The target is a Nudix hydrolase domain-containing protein from Pseudomonadota.

Target sequence: MQLSCGTLIINAAGQLLLCHVTGTANWDIPKGLRDPGETPLQAARRELREEAGLELDAALFRDLGEFDYRRDKRLHLFHVAAGDGLCQLDRLHCSSFFPHHRTGEATPECDGFRWASREDVRTLCWPRMAQRLLSLDW

Starting minibinder sequence: QDVIDEIVKDVVKFIKKKGVEEEKVEKLKEIIEKLLKDEKFEGVFMYPKEKFVDFVVDYILSESEELSEDDEELLKEVAEELFSRLEEAQ

Backbone model:
């Protein structure tokens, strides 16, 4: 059983921060698998820092709970309300890289950021992820 | 298109060797054909095998009500076979 930990960052307009999944048409919240010994909050904060370049105080994270996603994977999700200046899109960056399968070049896992409405989530995210995100109050 | 048809044939042959029900075989064939023609999926091939497999399983589960999380291990094996065939076709 794997646990993926992620963060819903919501701005004052009620929009969700999404990260572009490099090379695909899809977007996702900043999330990733928990490392051995991490709490879900530690993992969510690490993934947020790695994928979006955001170092946010633990006190800002509201635990939304743990949800089924697939037979071998669960989601543990947190909510953060983004205040003025907290999450400026042009300051976000991804420091998590994978080697491009063909070339070996270091490729960032995320290469774009945007604010997304609930309707945007329905079309931009993988269907199962969109279903989960839309089931939550945000 | 001829390359896609050959990949589909090889993957379907693999699925049949697993003893999968004919109804599921046909459904998987249809989904794989759709996936390989989907421009939105093209970039997934740059990812390492583990990530590629994860994306493909999520795609298949989203495209079918008849395939479920109970089929997840089969879907991983199908995705792995698909990855190998695409890798050889490069």
């Amino acid at each position: 059983m794997q646990l993926s930990c992620g963060t819903l960052i919501i701005n004052a307009a009620g929009q969700l921060l999404l990260c572009h999944v490099t090379g695909t048409a899809n977007w996702d919240i900043p999330k990733g698998l928990r490392d051995p010994g991490e709490t879900p909050l530690q993992a969510a904060r690490r993934e947020l820092r790695e994928e979006a370049g955001l170092e946010l105080d633990a006190a800002l994270f509201r635990d939304l709970g743990e949800f089924d996603y697939r037979r071998d994977k669960r989601l543990h999700l947190f909510h953060v309300a983004a205040g003025d200046g907290l999450c400026q899109l042009d300051r976000l960056h991804c420091s998590s890289f994978f080697p491009h399968h063909r070339t070996g070049e270091a490729t960032p896992e995320c290469d774009g950021f945007r604010w997304a409405s609930r309707e945007d989530v329905r079309t931009l995210c993988w269907p199962r992820m969109a279903q989960r995100l839309l089931s939550l109050d945000w | 298109q001829d390359v896609i048809d050959e990949i589909v044939k090889d993957v379907v042959k693999f699925i049949k060797k697993k003893g999968v029900e004919e109804e599921k075989v046909e459904k998987l064939k249809e989904i794989i054909e759709k996936l390989l023609k989907d421009e939105k999926f093209e970039g997934v091939f740059m990812y390492p095998k583990e990530k590629f497999v994860d994306f493909v399983v999520d795609y298949i589960l989203s495209e079918s009500e008849e395939l479920s999380e109970d089929d997840e291990e089969l879907l991983k094996e199908v995705a792995e076979e698909l990855f190998s065939r695409l890798e050889e076709a490069q």

Every structure and every effect on binding described here comes from computation, not from experiment.

Q: The first candidate edits the binder with M46→Q, F83→T and Q90→Y. M46 lies against target G23, F98 and H100 and shares a backbone hydrogen bond with target H101. F83 rests on target H101, and Q90 on target R102. What happens?

A: The candidate is predicted to bind much more weakly, and the starting sequence remains the working design. No reliable pose emerges. Replacing two hydrophobic side chains with polar ones may strip the packing from the target's histidines.

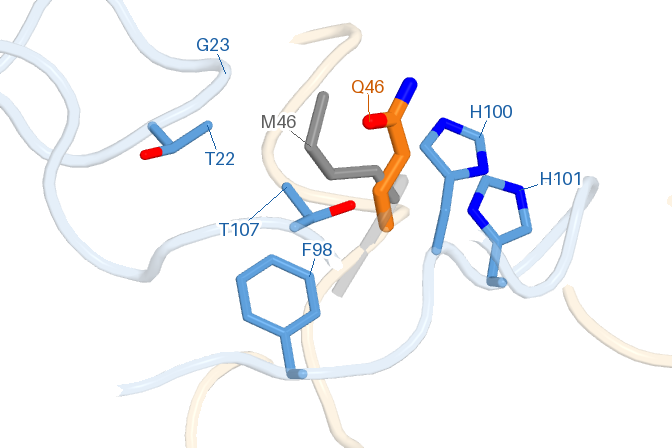
M46→Q near target G23, F98, H100 and H101, with the old side chain gray, the new one orange and target residues blue. Here and below, any dashes link polar atoms that lie close in one sampled model; the discussion ignores those that don't recur across predictions.

Q: Binder E72 forms a salt bridge with target R70 and a hydrogen bond to the target R71 backbone, but sits near the like-charged target D72. E87 touches and hydrogen-bonds to target H101. What do E72→V and E87→D do?

A: Predicted binding is improved, and both edits enter the working design. V72 only grazes target R70, R71 and D72, while D87 keeps the hydrogen bond. Relief of charge repulsion may outweigh the lost salt bridge, though neither edit is tested alone.

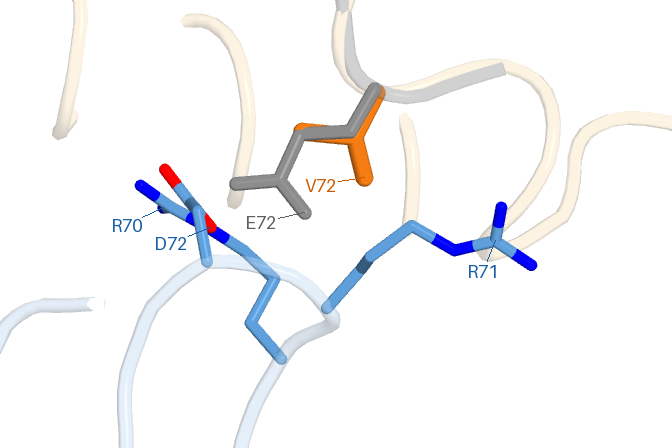
E72→V beside target R70, R71 and D72.

Q: L61 rests on target R70 and R128, and the terminal Q90 now hydrogen-bonds to target R102. How do L61→M and Q90→G fare?

A: Predicted binding is essentially unchanged, so neither is kept. M61 still covers target R70, G90 hardly reaches target R102, and binder F41 picks up target W126. The terminal hydrogen bond seems dispensable, unless gains elsewhere offset it.

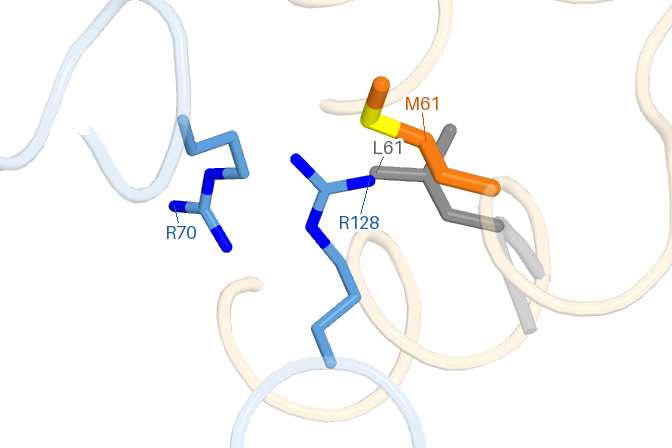
L61→M with target R70 and R128.

Q: Y47, in a binder loop, touches target T22 and F98 and hydrogen-bonds to the T22 backbone. D54 pairs with target R70 and K73, and K76 with target D72. What follows from Y47→L, D54→A and K76→Q?

A: This set is computed to be strongly unfavorable and is dropped. L47 contacts target V21, T24 and F98 but lacks the hydrogen bond. A54 scarcely meets target R70, and Q76 offers target D72 only a neutral hydrogen bond. The lost charge pairs probably contribute.

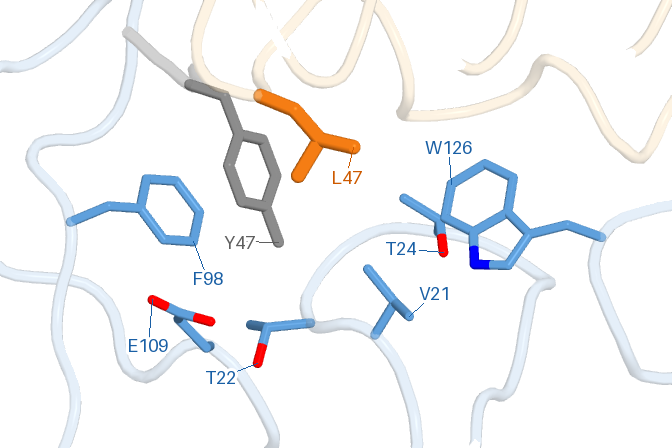
Y47→L among target V21, T22, T24 and F98.

Q: F45 lies on target H101 and R102, P48 lies on target F98, and Y59 has no lasting target contact. What about F45→M, P48→A and Y59→F?

A: Predicted binding is sharply reduced, with no dependable pose, and the edits are discarded. Losing an aromatic ring and a rigid proline may loosen the segment that meets this target strand.

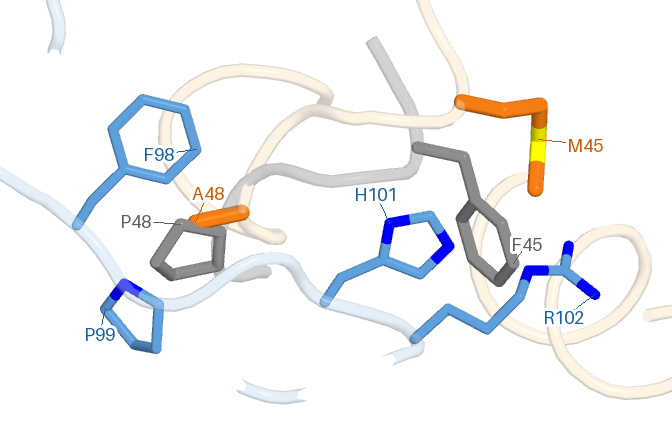
F45→M and P48→A near target F98, P99, H101 and R102.

Q: Binder D54 pairs with target R70 and K73. D58 pairs with target R70 and hydrogen-bonds to target Y69, while binder D70 pairs with target R71. How does the design respond to D54→E, D58→W and D70→S?

A: It is predicted to bind far more weakly, so the working design stands. The complex cannot be modelled with confidence. Removing two negative charges from opposite a basic patch is a plausible cause, and the longer E54 may also fit poorly.

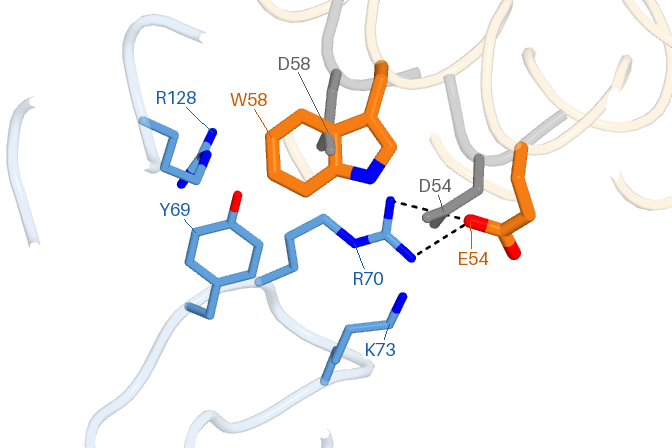
D58→W and D54→E near target Y69, R70, K73 and R128.

Q: F55 sits against target W126. Binder E69 touches target R70, hydrogen-bonds with target R71 and forms a salt bridge with target R128. What is the effect of F55→L and E69→Y?

A: Predicted binding stays about level, and the edits are not adopted. L55 only brushes target V21 and W126, and binder Y69 lies along target R70 and R71 without the salt bridge. New contacts from binder K40 and F41 to target T24, A25 and N26 may compensate.

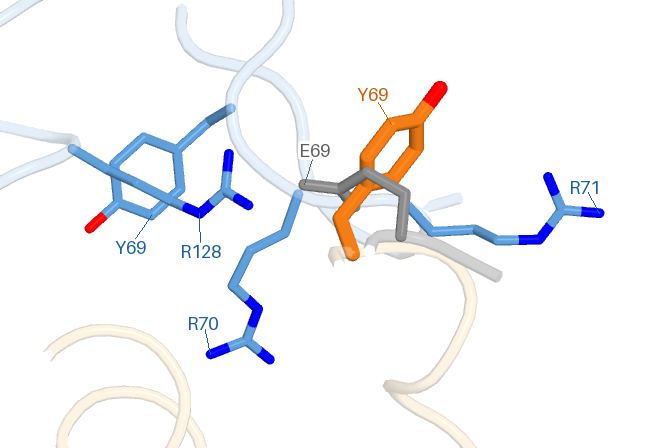
Binder E69→Y beside target R70, R71 and R128.

Q: K40 touches target A25, F45 covers target H101 and R102, and Y47 holds target T22 and F98. Where do K40→A, F45→E and Y47→T lead?

A: They are computed to be highly unfavorable and are set aside. A40 keeps only a faint contact, E45 has no stable one, and T47 instead makes a backbone hydrogen bond to target H101, while binder M46 loses its own. Without the two aromatic rings, this segment apparently shifts.

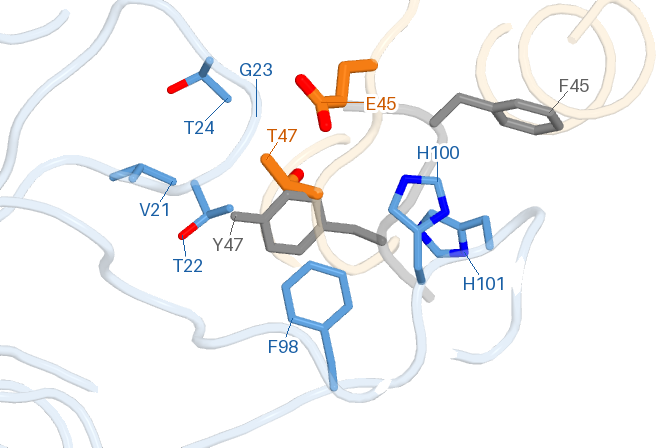
Y47→T and F45→E near target T22, F98, H100 and H101.

Q: M46 nestles among target G23, F98 and H100, D54 bridges target R70 and K73, and F55 meets target W126. What comes of M46→H, D54→M and F55→W?

A: Much weaker binding is predicted, and nothing carries forward. With no credible pose to inspect, the more polar residue at 46, the lost charge at 54 and the larger ring at 55 all remain suspects.

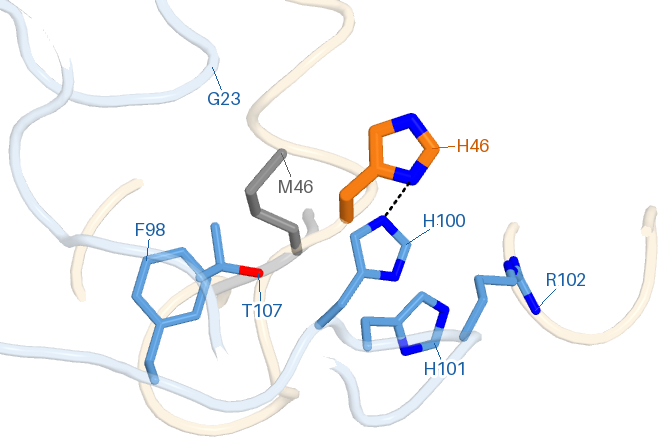
M46→H near target G23, F98, H100 and H101.

Q: V44 just reaches target T24, M46 occupies its site by target G23, F98 and H100, and L61 lies on target R70 and R128. What do V44→I, M46→F and L61→M bring?

A: The candidate is predicted to bind more tightly and becomes the working design. F46 lies against target H100 and R102 and retains the backbone bond to target H101. I44 remains marginal, and M61 covers target R70. Binder K40 and F41 gain contacts at target T24 and A25. An aromatic ring suits histidine and arginine neighbors, so F46 may be responsible, but the edits are not separated.

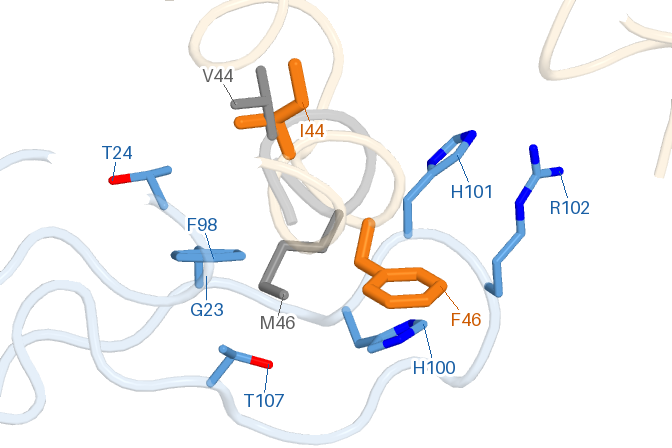
M46→F and V44→I near target G23, T24, H100, H101 and R102.

Q: Y47 bonds to the target T22 backbone and touches target F98, and M61 rests on target R70. D87 hydrogen-bonds to target H101 and now pairs with target R102. How do Y47→R, M61→L and D87→H compare?

A: Predicted binding is reduced, so the working design is retained. R47 preserves the tyrosine's contacts and also bonds to target E109, and L61 still meets target R70. H87 holds target H101 but gives up the salt bridge, and binder K51 loses its contacts with target F98 and E109. These losses may exceed the gain.

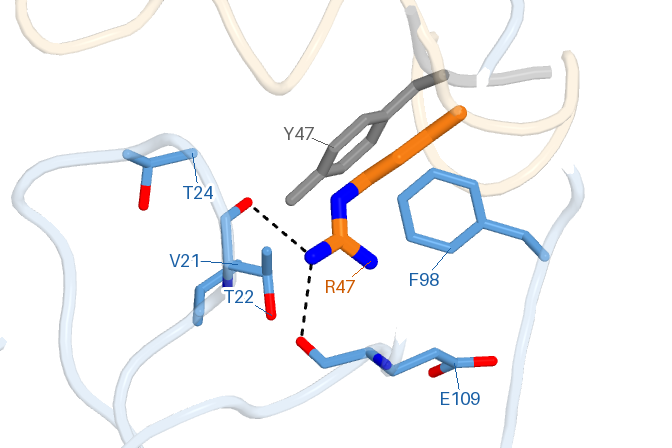
Y47→R near target T22, F98 and E109.

Q: K40 touches target A25 and shares a backbone hydrogen bond with it, F41 covers target T24 and A25, and K76 pairs with target D72. What results from K40→E, F41→L and K76→R?

A: Predicted binding falls steeply, and the candidate is rejected. E40 loses the backbone bond, L41 reaches only target T24, and R76 no longer holds target D72. Binder D54 also loses its salt bridges, suggesting a disturbance across the interface.

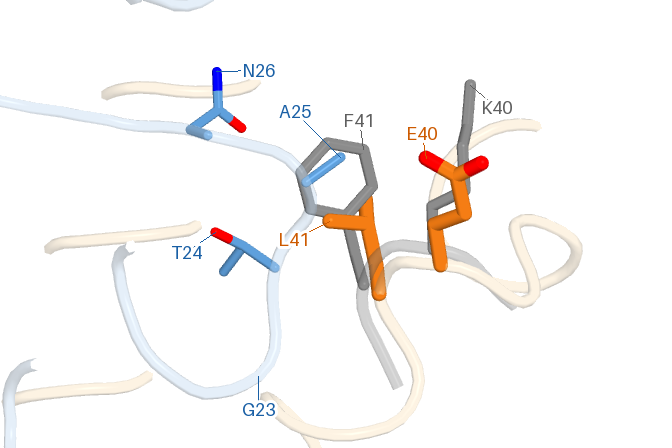
F41→L and K40→E beside target G23, T24, A25 and N26.

Q: Binder V72 now rests on target R71 and D72, K76 pairs with target D72, and F83 lies on target H101. What if they become V72→Y, K76→N and F83→R?

A: The combination is computed to be very unfavorable and is not kept. Y72 contacts target R70 and R71 and hydrogen-bonds to target D72, but N76 and R83 find no steady partner. Binder V57 and M61 also leave target R70. The tyrosine's extra contacts apparently cannot repay these losses.

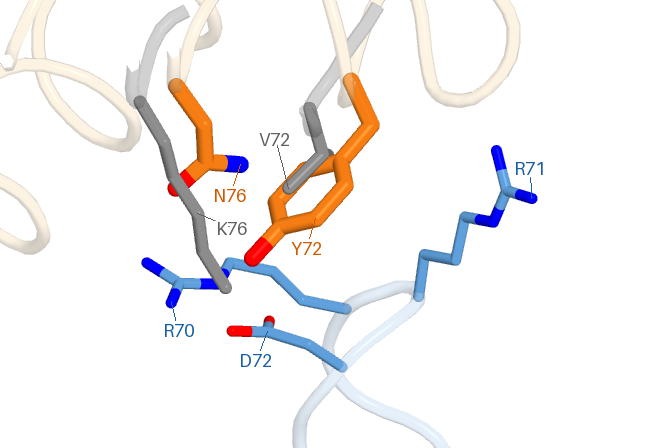
V72→Y and K76→N near target R70, R71 and D72.

Q: Three binder aspartates face basic residues: D54 pairs with target R70 and K73, D70 with target R71, and D87 with target R102 while bonding to target H101. What do D54→Q, D70→E and D87→W do?

A: The candidate is predicted to bind much more weakly and goes no further. Q54 and E70 disengage, and W87 leans on target H101 without a hydrogen bond. Because E70 keeps its charge yet loses its partner, side-chain length may matter too.

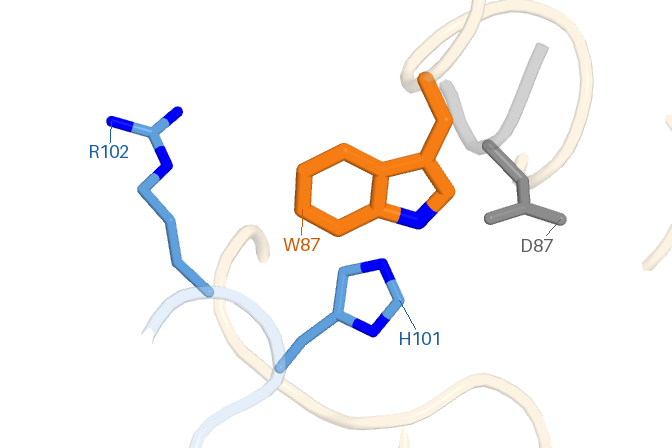
D87→W beside target H101 and R102.

Q: F46 lies on target H100 and R102, Y47 engages target T22 and F98, and D58 pairs with target R70 and touches target W126. How do F46→L, Y47→V and D58→W turn out?

A: Predicted binding is greatly reduced, leaving the working design as it is. No trustworthy pose is found, as with the earlier candidate carrying W58. A bulky neutral ring may not suit that site, although the smaller side chains at 46 and 47 could equally be at fault.

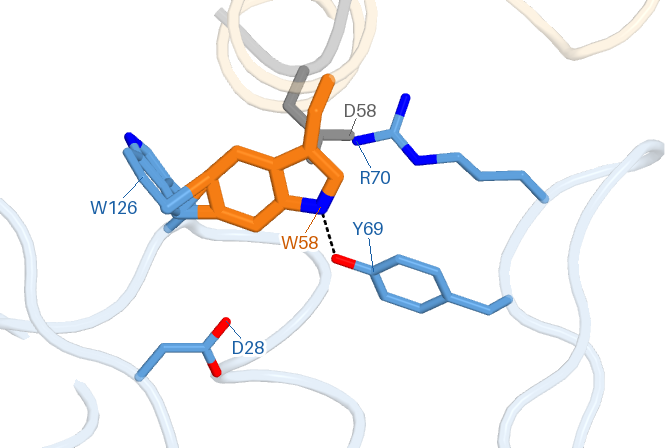
D58→W near target D28, Y69, R70 and W126.

Q: Neither I15 nor E81 has a steady target contact. Binder E69 touches target R70, bonds to the target R71 backbone and pairs with target R128. What is the effect of I15→A, E69→D and E81→Y?

A: Tighter binding is predicted, and all three join the working design. D69 keeps the glutamate's interactions and also lies against target R71, while binder P48 gains target P99. The shorter acid may fit more snugly. A15 and Y81 stay clear of the target, so contacts cannot explain any part they play.

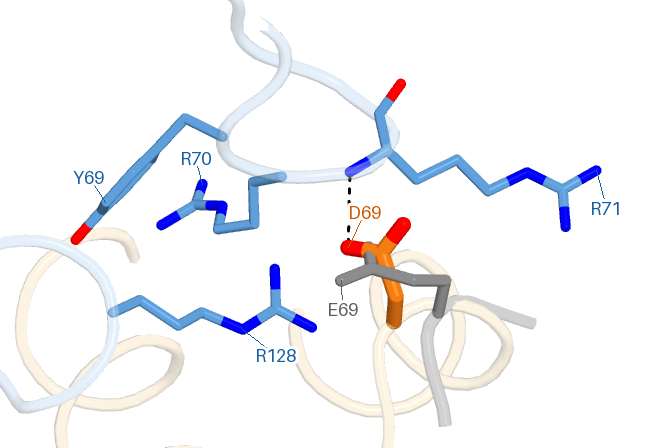
Binder E69→D beside target R70, R71 and R128.

Q: K40 and G43 make backbone hydrogen bonds with target A25 and G23, respectively. K76 pairs with target D72, close to the like-charged target R70. What happens with K40→H, G43→Q and K76→R?

A: These edits are computed to be strongly unfavorable and are left out. H40 and Q43 touch the target loop, but both backbone bonds disappear. R76 loses the salt bridge yet stays near target R70. Glycine may allow a close backbone approach that glutamine blocks.

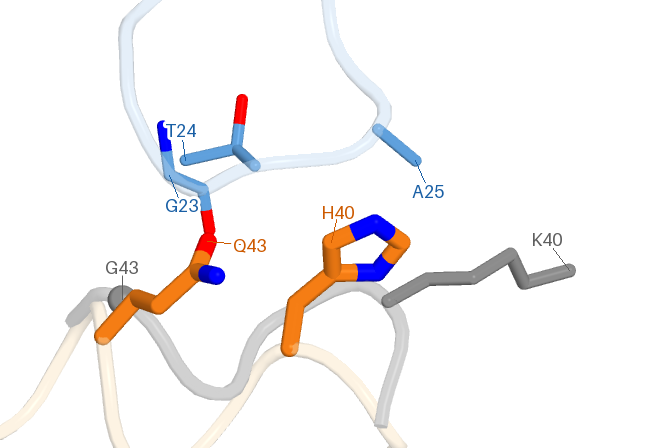
K40→H and G43→Q beside target G23, T24 and A25.

Q: I44 skims target G23 and T24, M61 lies on target R70 and R128, and binder E73 sits near the like-charged target D72. How do I44→K, M61→D and E73→K fare?

A: Far weaker binding is predicted, so the edits are abandoned. D61 gains a salt bridge to target R128, but binder K44 and K73 make no lasting contact, and the backbone bonds to target G23 and A25 vanish. Charges at two hydrophobic positions may displace the binder.

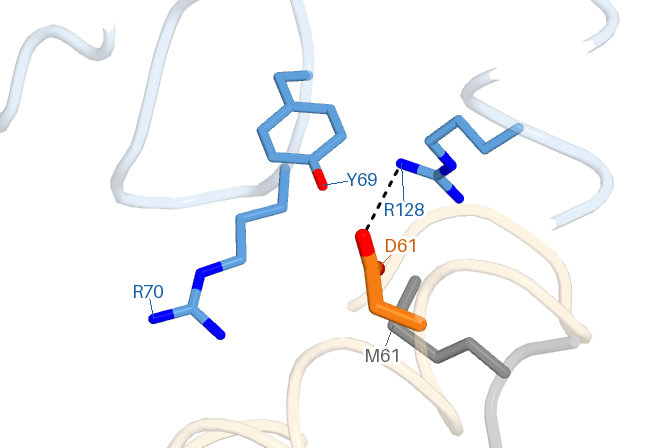
M61→D near target Y69, R70 and R128.

Q: Binder D70 pairs with target R71, E73 lies near target D72, and D87 hydrogen-bonds to target H101. What follows from D70→E, E73→K and D87→E?

A: Predicted binding drops sharply, and the working design stays. E87 keeps the hydrogen bond, but binder E70 again misses target R71, and binder K73 finds no partner. Binder D69 picks up a salt bridge to target R71, so contacts explain the drop only partly. Added positive charge near this basic patch may contribute.

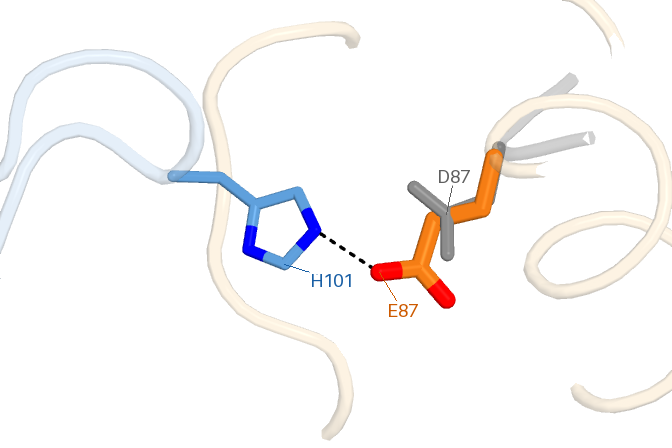
D87→E beside target H101.

The best design overall carries I15→A, V44→I, M46→F, L61→M, E69→D, E72→V, E81→Y and E87→D. It has a confidently modelled interface and is predicted to bind much more tightly than the starting sequence.

Final sequence: QDVIDEIVKDVVKFAKKKGVEEEKVEKLKEIIEKLLKDEKFEGIFFYPKEKFVDFVVDYIMSESEELSDDDVELLKEVAEYLFSRLDEAQ

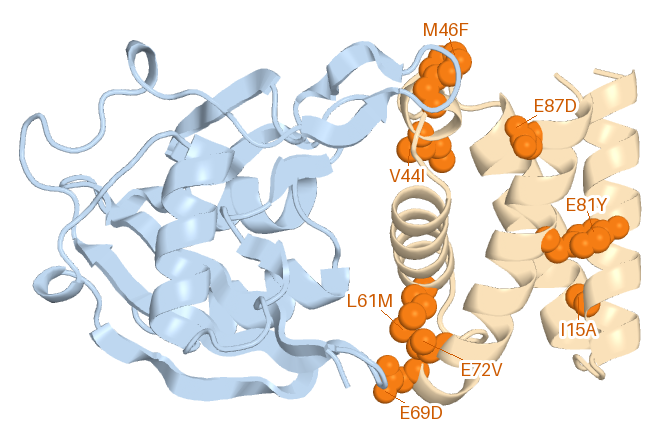
The whole final complex, with the target pale blue, the binder pale orange and side chains that differ from the start shown as orange spheres.

Since the edits come in groups, the preferences at single positions are inferences. Against the basic patch of target R70, R71, K73 and R128, the predictions favor aspartates at binder positions 54, 58, 69 and 70, with hydrophobic V57 and M61 lying along the arginine side chains. Near target D72, they favor a neutral valine at binder position 72 and a lysine at 76.

Along target F98 to R102, the predictions favor the rings of binder F46, Y47, P48 and F83, with D87 hydrogen-bonding to target H101. The target loop from T22 to A25 is held by hydrogen bonds to its backbone from binder K40, G43 and Y47, and by packing from F41. Binder F55 covers target W126, although a candidate with leucine there holds level.

The predictions argue against combinations that neutralize the aspartates at 54 and 58, lengthen D70, replace G43 or K76, put charges at 44 and 61, or remove the aromatic rings at 45 to 47. A new local contact seldom appears to make up for disturbing those already in place.